Mutational analysis of a minibinder against an archaeal winged helix-turn-helix protein

The target is the ArnR1-like winged helix-turn-helix domain-containing protein from a Nitrososphaerota archaeon.

Target sequence: MKNRSRTDIIVAILDTAMGGSSKTKIMYDAYVSYAQLKEYLSILIAKGLLEPIEEENLYKTTKKGMKFTRLCHYAGGLIGPLQELRN

Starting binder sequence: SDAKDERLFSQMEEAAKNFIEAKKRVEEAAKKGGKKATKEEEEKLEEAAKQLERAIEEFLTAD

In silico complex, binder last:
């Protein structure tokens, strides 16, 4: 948990939001603080990986976000300091 | 821009494909039992992992 890479956190958010999720649910299920979530939401929306569903106060992973998440899962977590490189 | 974003996303997809293929080559070399050949493929896998990591970061941070 504490040693998650930035990419690992992003993937956790996108996984949580596959069916549409509130900010609160994303915080709990992806294990992110409110401050972290605000930053990541901005990035993910700007990159087209996540979209707001404003009338429901939900965020939902886009098709592009699903592709990004699958790509990262295929790589098996070797991409971040989470595995061997963290200390 | 949309064109840059699409190019960077495609580069990520290519890097991921190369990484997956490199993992397969390490597995095949290990099955053959060749220690030197396995180390050579492991070095290529590490390079492919670095290239994938760079491609992901570039996509996420580009503007």
């Amino acid at each position: 948990m504490k040693n998650r890479s930035r990419t690992d956190i992003i993937v956790a958010i996108l996984d949580t939001a596959m069916g549409g999720s509130s900010k609160t649910k994303i915080m709990y299920d992806a294990y992110v603080s409110y401050a972290q979530l605000k930053e990541y939401l901005s990035i993910l929306i700007a990159k087209g990986l996540l979209e707001p569903i404003e009338e429901e106060n939900l965020y939902k992973t886009t098709k592009k976000g699903m592709k990004f998440t699958r790509l990262c899962h295929y790589a098996g977590g070797l991409i971040g300091p989470l595995q061997e490189l963290r200390n | 821009s949309d064109a840059k974003d699409e190019r960077l996303f495609s580069q990520m997809e290519e890097a991921a494909k190369n990484f997956i293929e490199a993992k397969k080559r390490v597995e095949e070399a290990a099955k053959k039992g060749g220690k030197k050949a396995t180390k050579e493929e492991e070095e290529k896998l590490e390079e492919a992992a670095k290239q994938l990591e760079r491609a992901i970061e570039e996509f996420l941070t580009a503007d």

All structures and all gains, losses and neutral effects described here are computed estimates, not measurements.

The first step makes F9Y+K23V in the binder's first helix, where F9 packs against target K64, K67 and F68, and K23 grazes target Y74 and A75. The variant is predicted to bind much more weakly and is discarded. Y9 hydrogen-bonds to the target backbone but stops packing on F68, V23 only brushes target L78, and binder D5 loses its salt bridge to target K64. The new hydrogen bonds may be poor compensation for these losses.

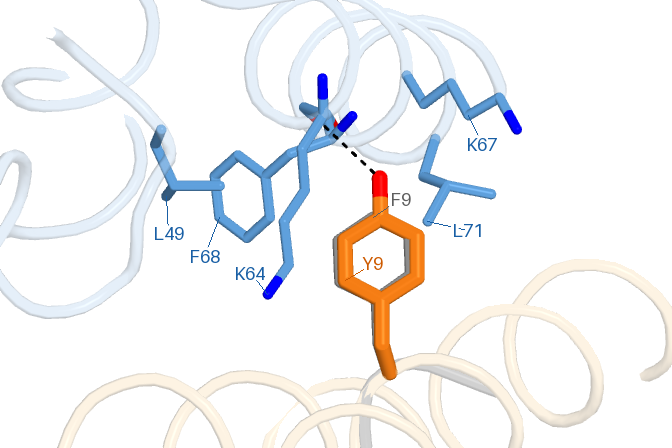
F9Y near target K64, K67 and F68, with the old side chain gray, the new one orange and target residues blue. Only one of the repeated predictions is pictured each time, with dashes for its possible hydrogen bonds; the text goes by what most predictions agree on, which may be fewer bonds.

Next, E46G+A49L+L52F alters the second helix. Binder E46 and A49 have no steady contact, while L52 rests on target I79. Predicted affinity increases, and this variant becomes the parent sequence. Binder L49 now reaches target I79, F52 lies against target L71 and A75, and G46 makes no lasting contact. The two larger side chains probably cover this hydrophobic surface more fully.

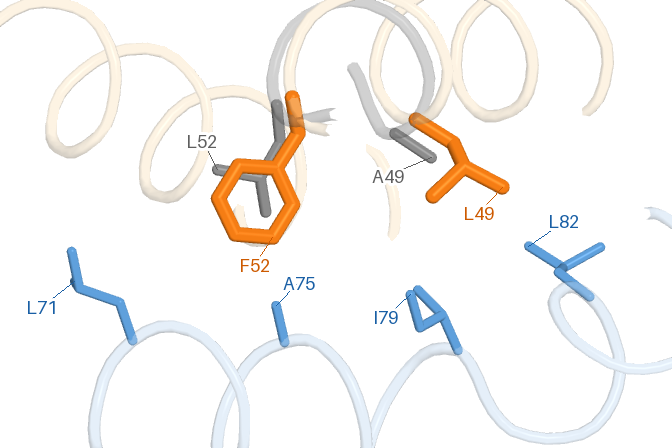
L52F and A49L with target L71, A75, I79 and L82.

In E13H+A62H, the replaced E13 forms a salt bridge with target K67 and packs on L71, and A62 makes a backbone hydrogen bond to target K47. The pair is predicted to impair binding severely. H62 adds a hydrogen bond to K47, but H13 keeps only the L71 contact, and binder D5 loses a salt bridge to K47. Weaker pairing with the target's lysines is a plausible cause.

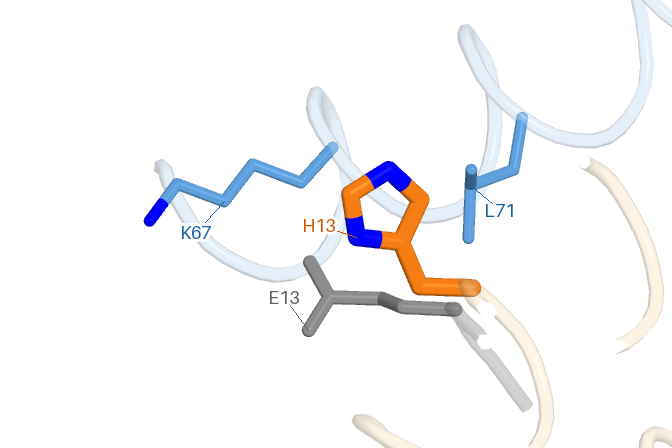
E13H beside target K67 and L71.

The fourth step is E14K+I20E+E43D. Of the original residues, only I20 has a steady contact, with target Y74. The combination is predicted to be harmless but no improvement, so the parent sequence stays. E20 still packs on Y74, presumably through its methylene groups, while K14 and D43 remain unengaged.

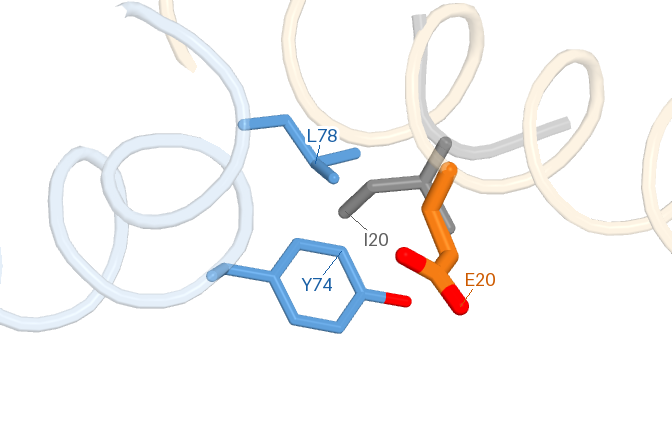
I20E with target Y74 and L78.

E13K+L60M changes the glutamate paired with target K67 and a leucine that packs on target I10 and F68. The result is a far poorer predicted binder. M60 keeps both contacts and adds target L49, whereas K13 retains L71 but loses the salt bridge. Placing a positive charge where K67 had an acidic partner is the likelier problem.

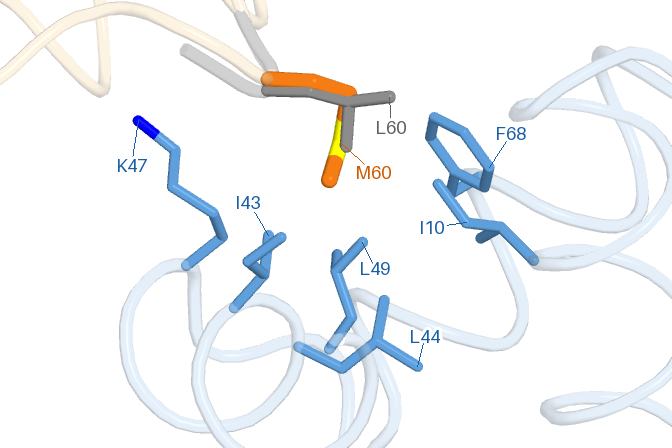
L60M among target I10, L49 and F68.

The sixth step, K23P+F52L+L60Y, replaces residues that rest on target L78 (K23), L71 and A75 (F52), and I10 and F68 (L60). Predicted affinity decreases. Y60 adds packing on target R6 and T7 and hydrogen bonds to T7, but L52 holds only A75, P23 hardly reaches target L82, and binder D5 and F59 lose their polar links to target K47. These losses, and perhaps strain from a proline within a helix, may outweigh the gains.

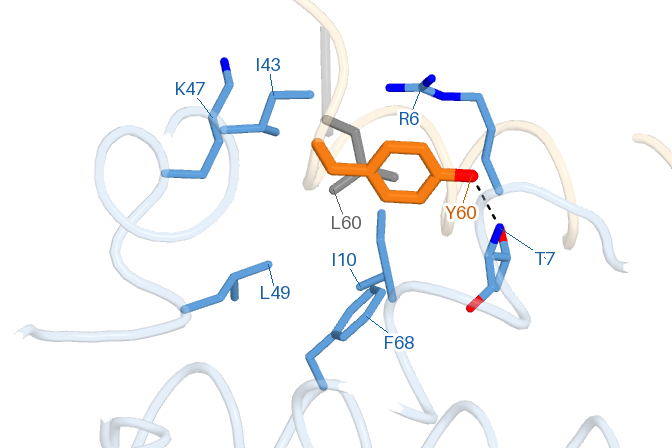
L60Y with target R6, T7, I10 and F68.

F9D+I20W exchanges the ring lying on target K64, K67 and F68 and the isoleucine on target Y74. It is predicted to be very harmful. W20 still packs on Y74, but D9 makes no steady contact despite the nearby lysines, and binder D5 loses its bridge to target K47. Position 9 appears to need a large nonpolar surface more than a complementary charge.

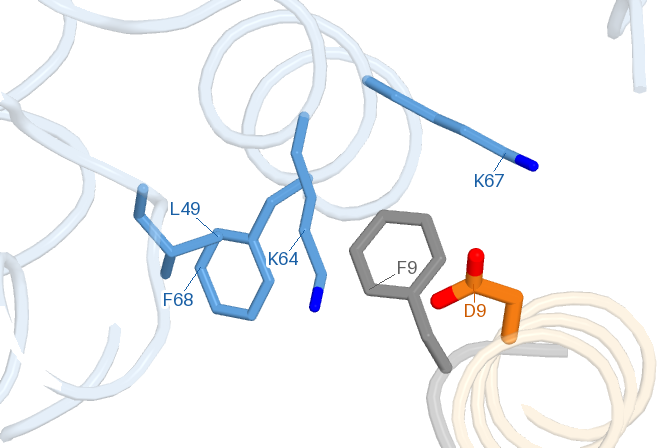
F9D near target K64, K67 and F68.

In D5N+E13R+F52L, the outgoing D5 bridges to target K47 and K64, E13 bridges to target K67, and F52 covers target L71 and A75. This variant is predicted to bind far more weakly. N5 has only a hydrogen bond to the K47 backbone, R13 brings a like charge close to K67, and L52 scarcely meets its neighbors. Charge pairing and packing both deteriorate, and either could contribute.

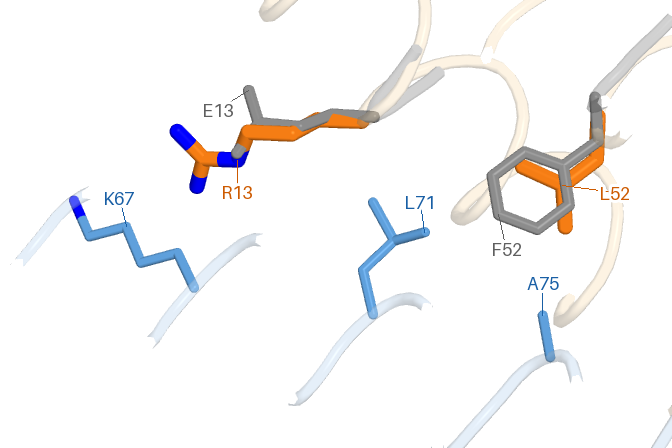
E13R and F52L with target K67, L71 and A75.

The ninth step is F9K+I56H+F59D. All three original residues pack on target F68; F9 also touches target K64 and K67, I56 touches T7, and F59 touches K47, L49 and K64. Predicted affinity falls sharply, and no reliable binding arrangement emerges, so new contacts cannot be assigned. Surrounding F68 with polar and charged groups probably dismantles a hydrophobic center of the interface.

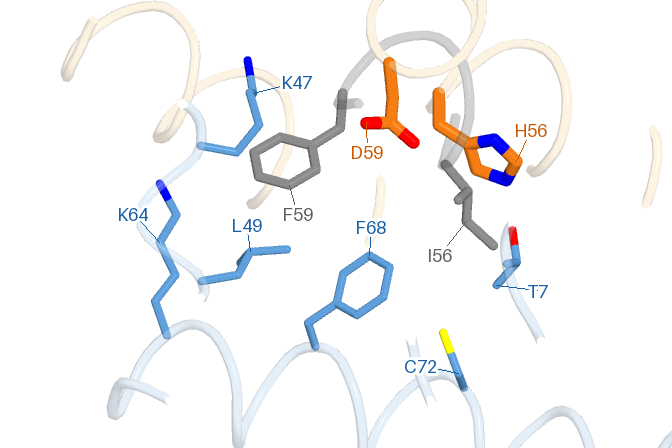
F59D and I56H, overlaid on the pose of the parent sequence, near target T7, K47, L49, K64 and F68.

F19L+E43D+T61D follows. Binder F19 packs on target A75, I79 and L82, E43 has no steady partner, and T61 just reaches target R6. The set is predicted to improve binding and becomes the parent sequence. L19 settles against target Y74, A75 and L78, D61 forms a salt bridge with R6, and binder F52 and L60 gain contact with target C72 and R6, respectively. D43 remains unengaged, so the repacking, the new bridge or both probably account for the gain.

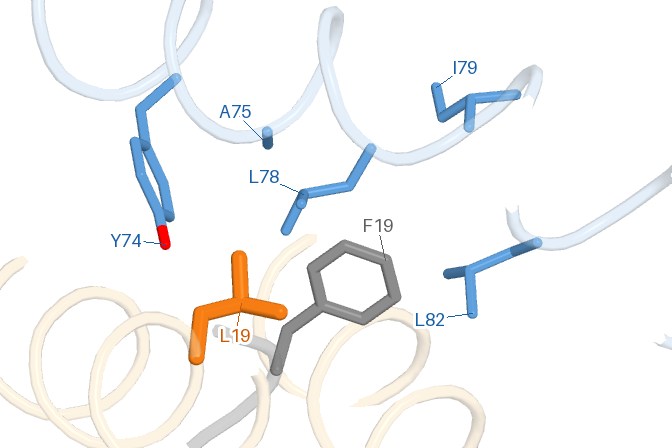
F19L with target Y74, A75, L78, I79 and L82.

Step eleven, E13K+L49V+A62M, alters the partner of target K67, the binder leucine on target I79 and L82, and the alanine whose backbone bonds to target K47. It is predicted to impair binding greatly. K13 packs on target L71 with no salt bridge, V49 loses steady contact, and M62 trades the K47 bond for packing on target R6. Reversed charge and a side chain too short to reach the target are both plausible causes.

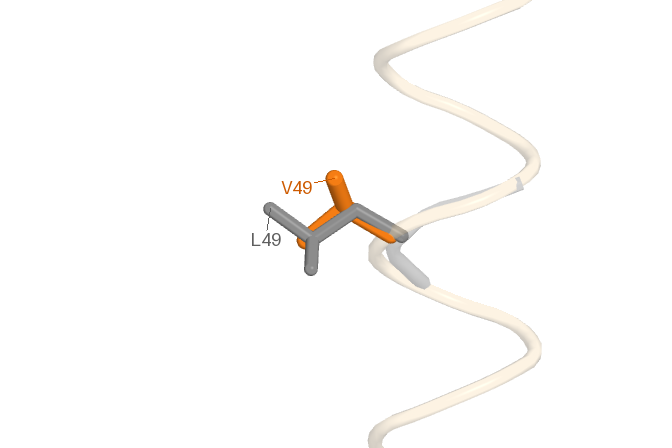
L49V, with the earlier binder overlaid on the new pose and no target residue close enough to draw.

In F52L+F59Y+A62R, the original F52 covers target L71, C72 and A75, F59 lies on target K47, L49, K64 and F68, and A62 bonds to target K47. The variant is a poorer predicted binder. Its pose shifts: L52 keeps only A75, Y59 swaps packing on K64 for a hydrogen bond, and R62 bridges to target E39 but approaches the like-charged R6. Reduced packing and repulsion may cancel the benefit of the new polar contacts.

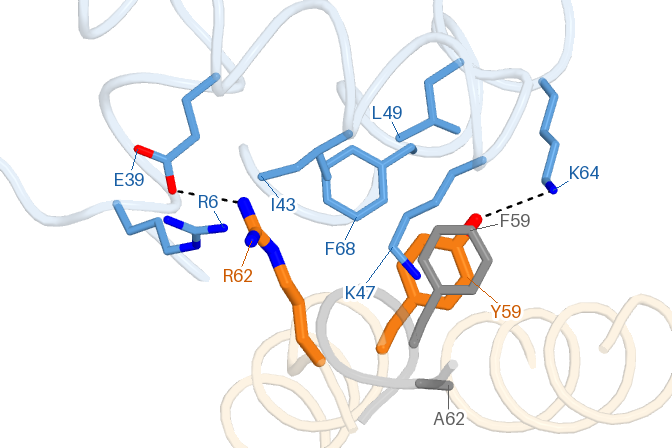
F59Y and A62R with target R6, E39, K47, L49, K64 and F68.

E57S+L60F+D61K replaces both acidic partners of target R6 and the leucine on target R6, I10 and F68. It is predicted to bind more weakly. F60 spreads over target I10, I43, L44, K47, L49 and F68, but neither S57 nor K61 pairs with R6, and binder F59 comes off F68. The broader packing apparently fails to offset the lost salt bridges and the disturbance nearby.

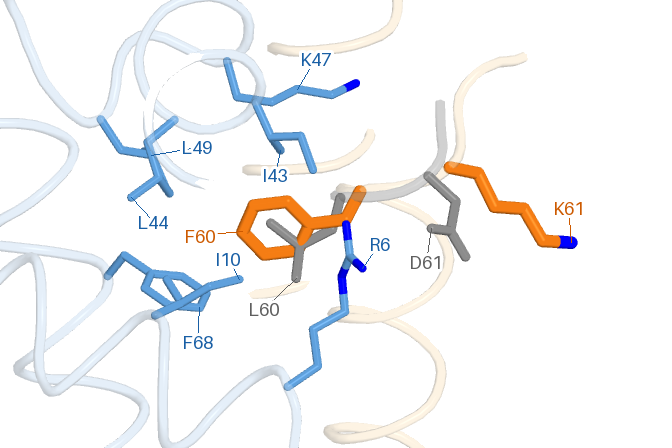
L60F and D61K with target R6, I10, I43, L44, K47, L49 and F68.

The fourteenth step is F9W+E42T, where F9 lies on target K64, K67 and F68, and E42 on target L85. The pair is predicted to be helpful and is carried forward as the parent sequence. W9 packs on target L49, K64 and F68, T42 keeps L85, and binder L49 gains target A75, although a few other contacts lapse. The indole may fill this site better while preserving the F68 packing that tyrosine and aspartate lose, but T42 could share the credit.

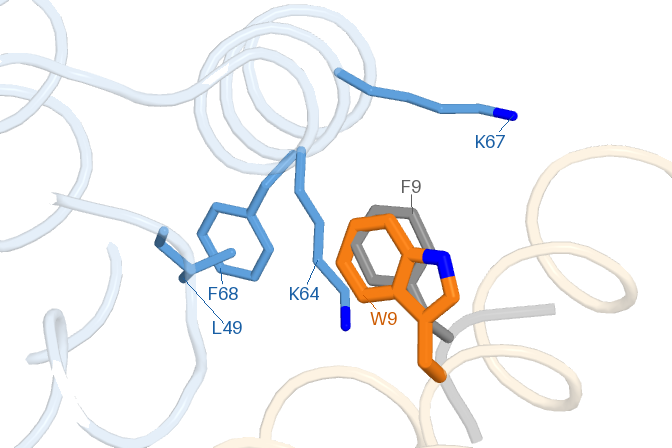
F9W with target L49, K64, K67 and F68.

E13Q+L45F+E57A changes the acids paired with target K67 and R6 and a leucine on target L82. A large decrease in predicted affinity follows. F45 adds contact with target L78, but Q13 and A57 form no salt bridges, and binder L60 leaves target F68. Glutamine is nearly the shape of glutamate, which suggests that charge matters at position 13, although the other mutations confound the comparison.

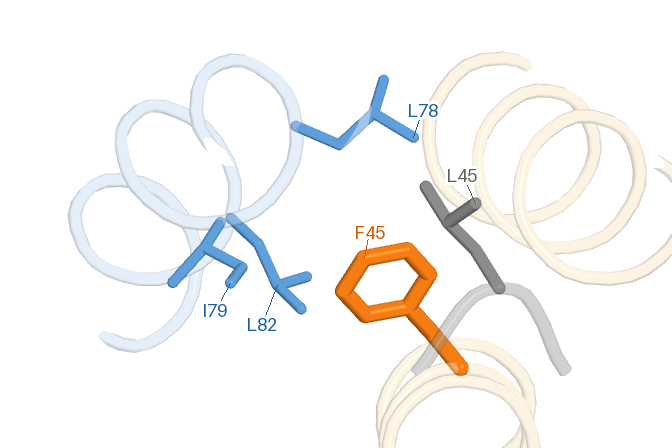
L45F with target L78, I79 and L82.

In D5I+I20E+I56V, the outgoing D5 bridges to target K47, I20 rests on target Y74, and I56 touches target T7 and F68. Predicted affinity is essentially unchanged, and the parent sequence is retained. I5 packs on K47, E20 stays on Y74, and V56 keeps only F68. A new salt bridge from binder E6 to target K64 may help balance the losses.

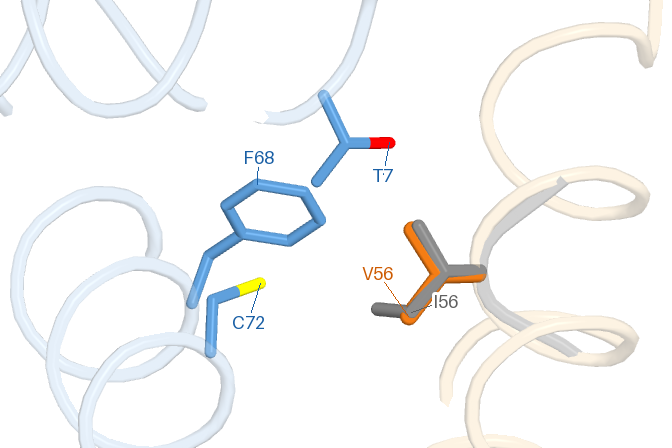
I56V near target T7, F68 and C72.

I20E+A30V+E53F again replaces the isoleucine on target Y74, along with A30, which has no steady contact, and E53, which grazes target I79. The variant is predicted to bind about as tightly as the parent sequence and is not adopted. F53 packs on target A75, while E20 and V30 only brush target Y74 and L85. The added packing brings no evident benefit, for reasons the contacts leave unclear.

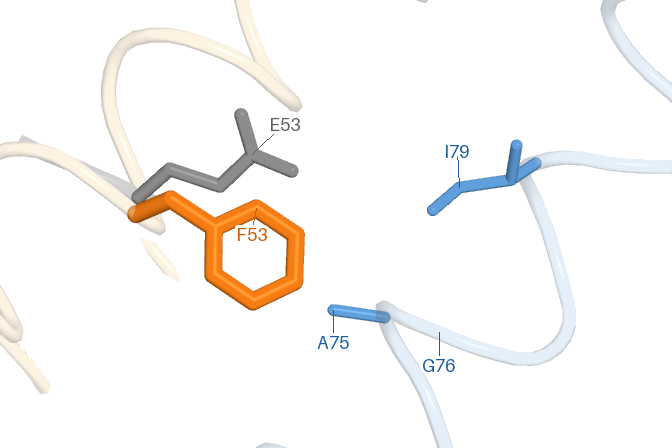
E53F near target A75, G76 and I79.

The best design is therefore the product of step fourteen, carrying F9W+F19L+E42T+E43D+E46G+A49L+L52F+T61D. It is predicted to bind much more tightly than the starting binder, with a confidently modelled interface in which binder D43 also bridges to target R86.

Final binder sequence: SDAKDERLWSQMEEAAKNLIEAKKRVEEAAKKGGKKATKEETDKLGEALKQFERAIEEFLDAD

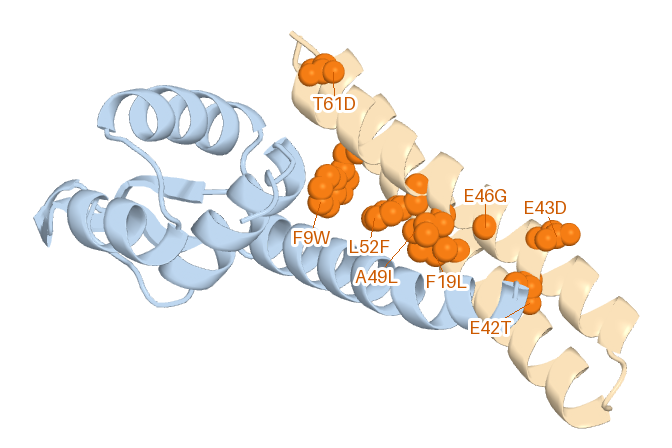
The final complex, with the target pale blue, the binder pale orange and side chains that differ from the start as orange spheres.

For this target, the predictions favor hydrophobic packing flanked by acidic residues, with the caveat that no mutation is tested alone. Binder W9, M12, I56, F59 and L60 surround target F68. Position 9 suits tryptophan or phenylalanine, position 56 tolerates valine, and no variant that replaces F59 or L60 matches its parent sequence. Along the target helix from L71 to L82, the preferred binder residues are phenylalanine at 52 and leucine at 19 and 49. Position 20 is more permissive and accepts glutamate.

The predictions also favor binder E13 opposite target K67, and E57 and D61 opposite target R6, while the charge of binder D5 appears replaceable. Changes to avoid are neutral or basic residues at 13, basic residues near target R6, polar substitutions around target F68, and smaller side chains at 49 and 52. Extra hydrogen bonds or bulk bring no predicted advantage when they come at the cost of this packing or these salt bridges.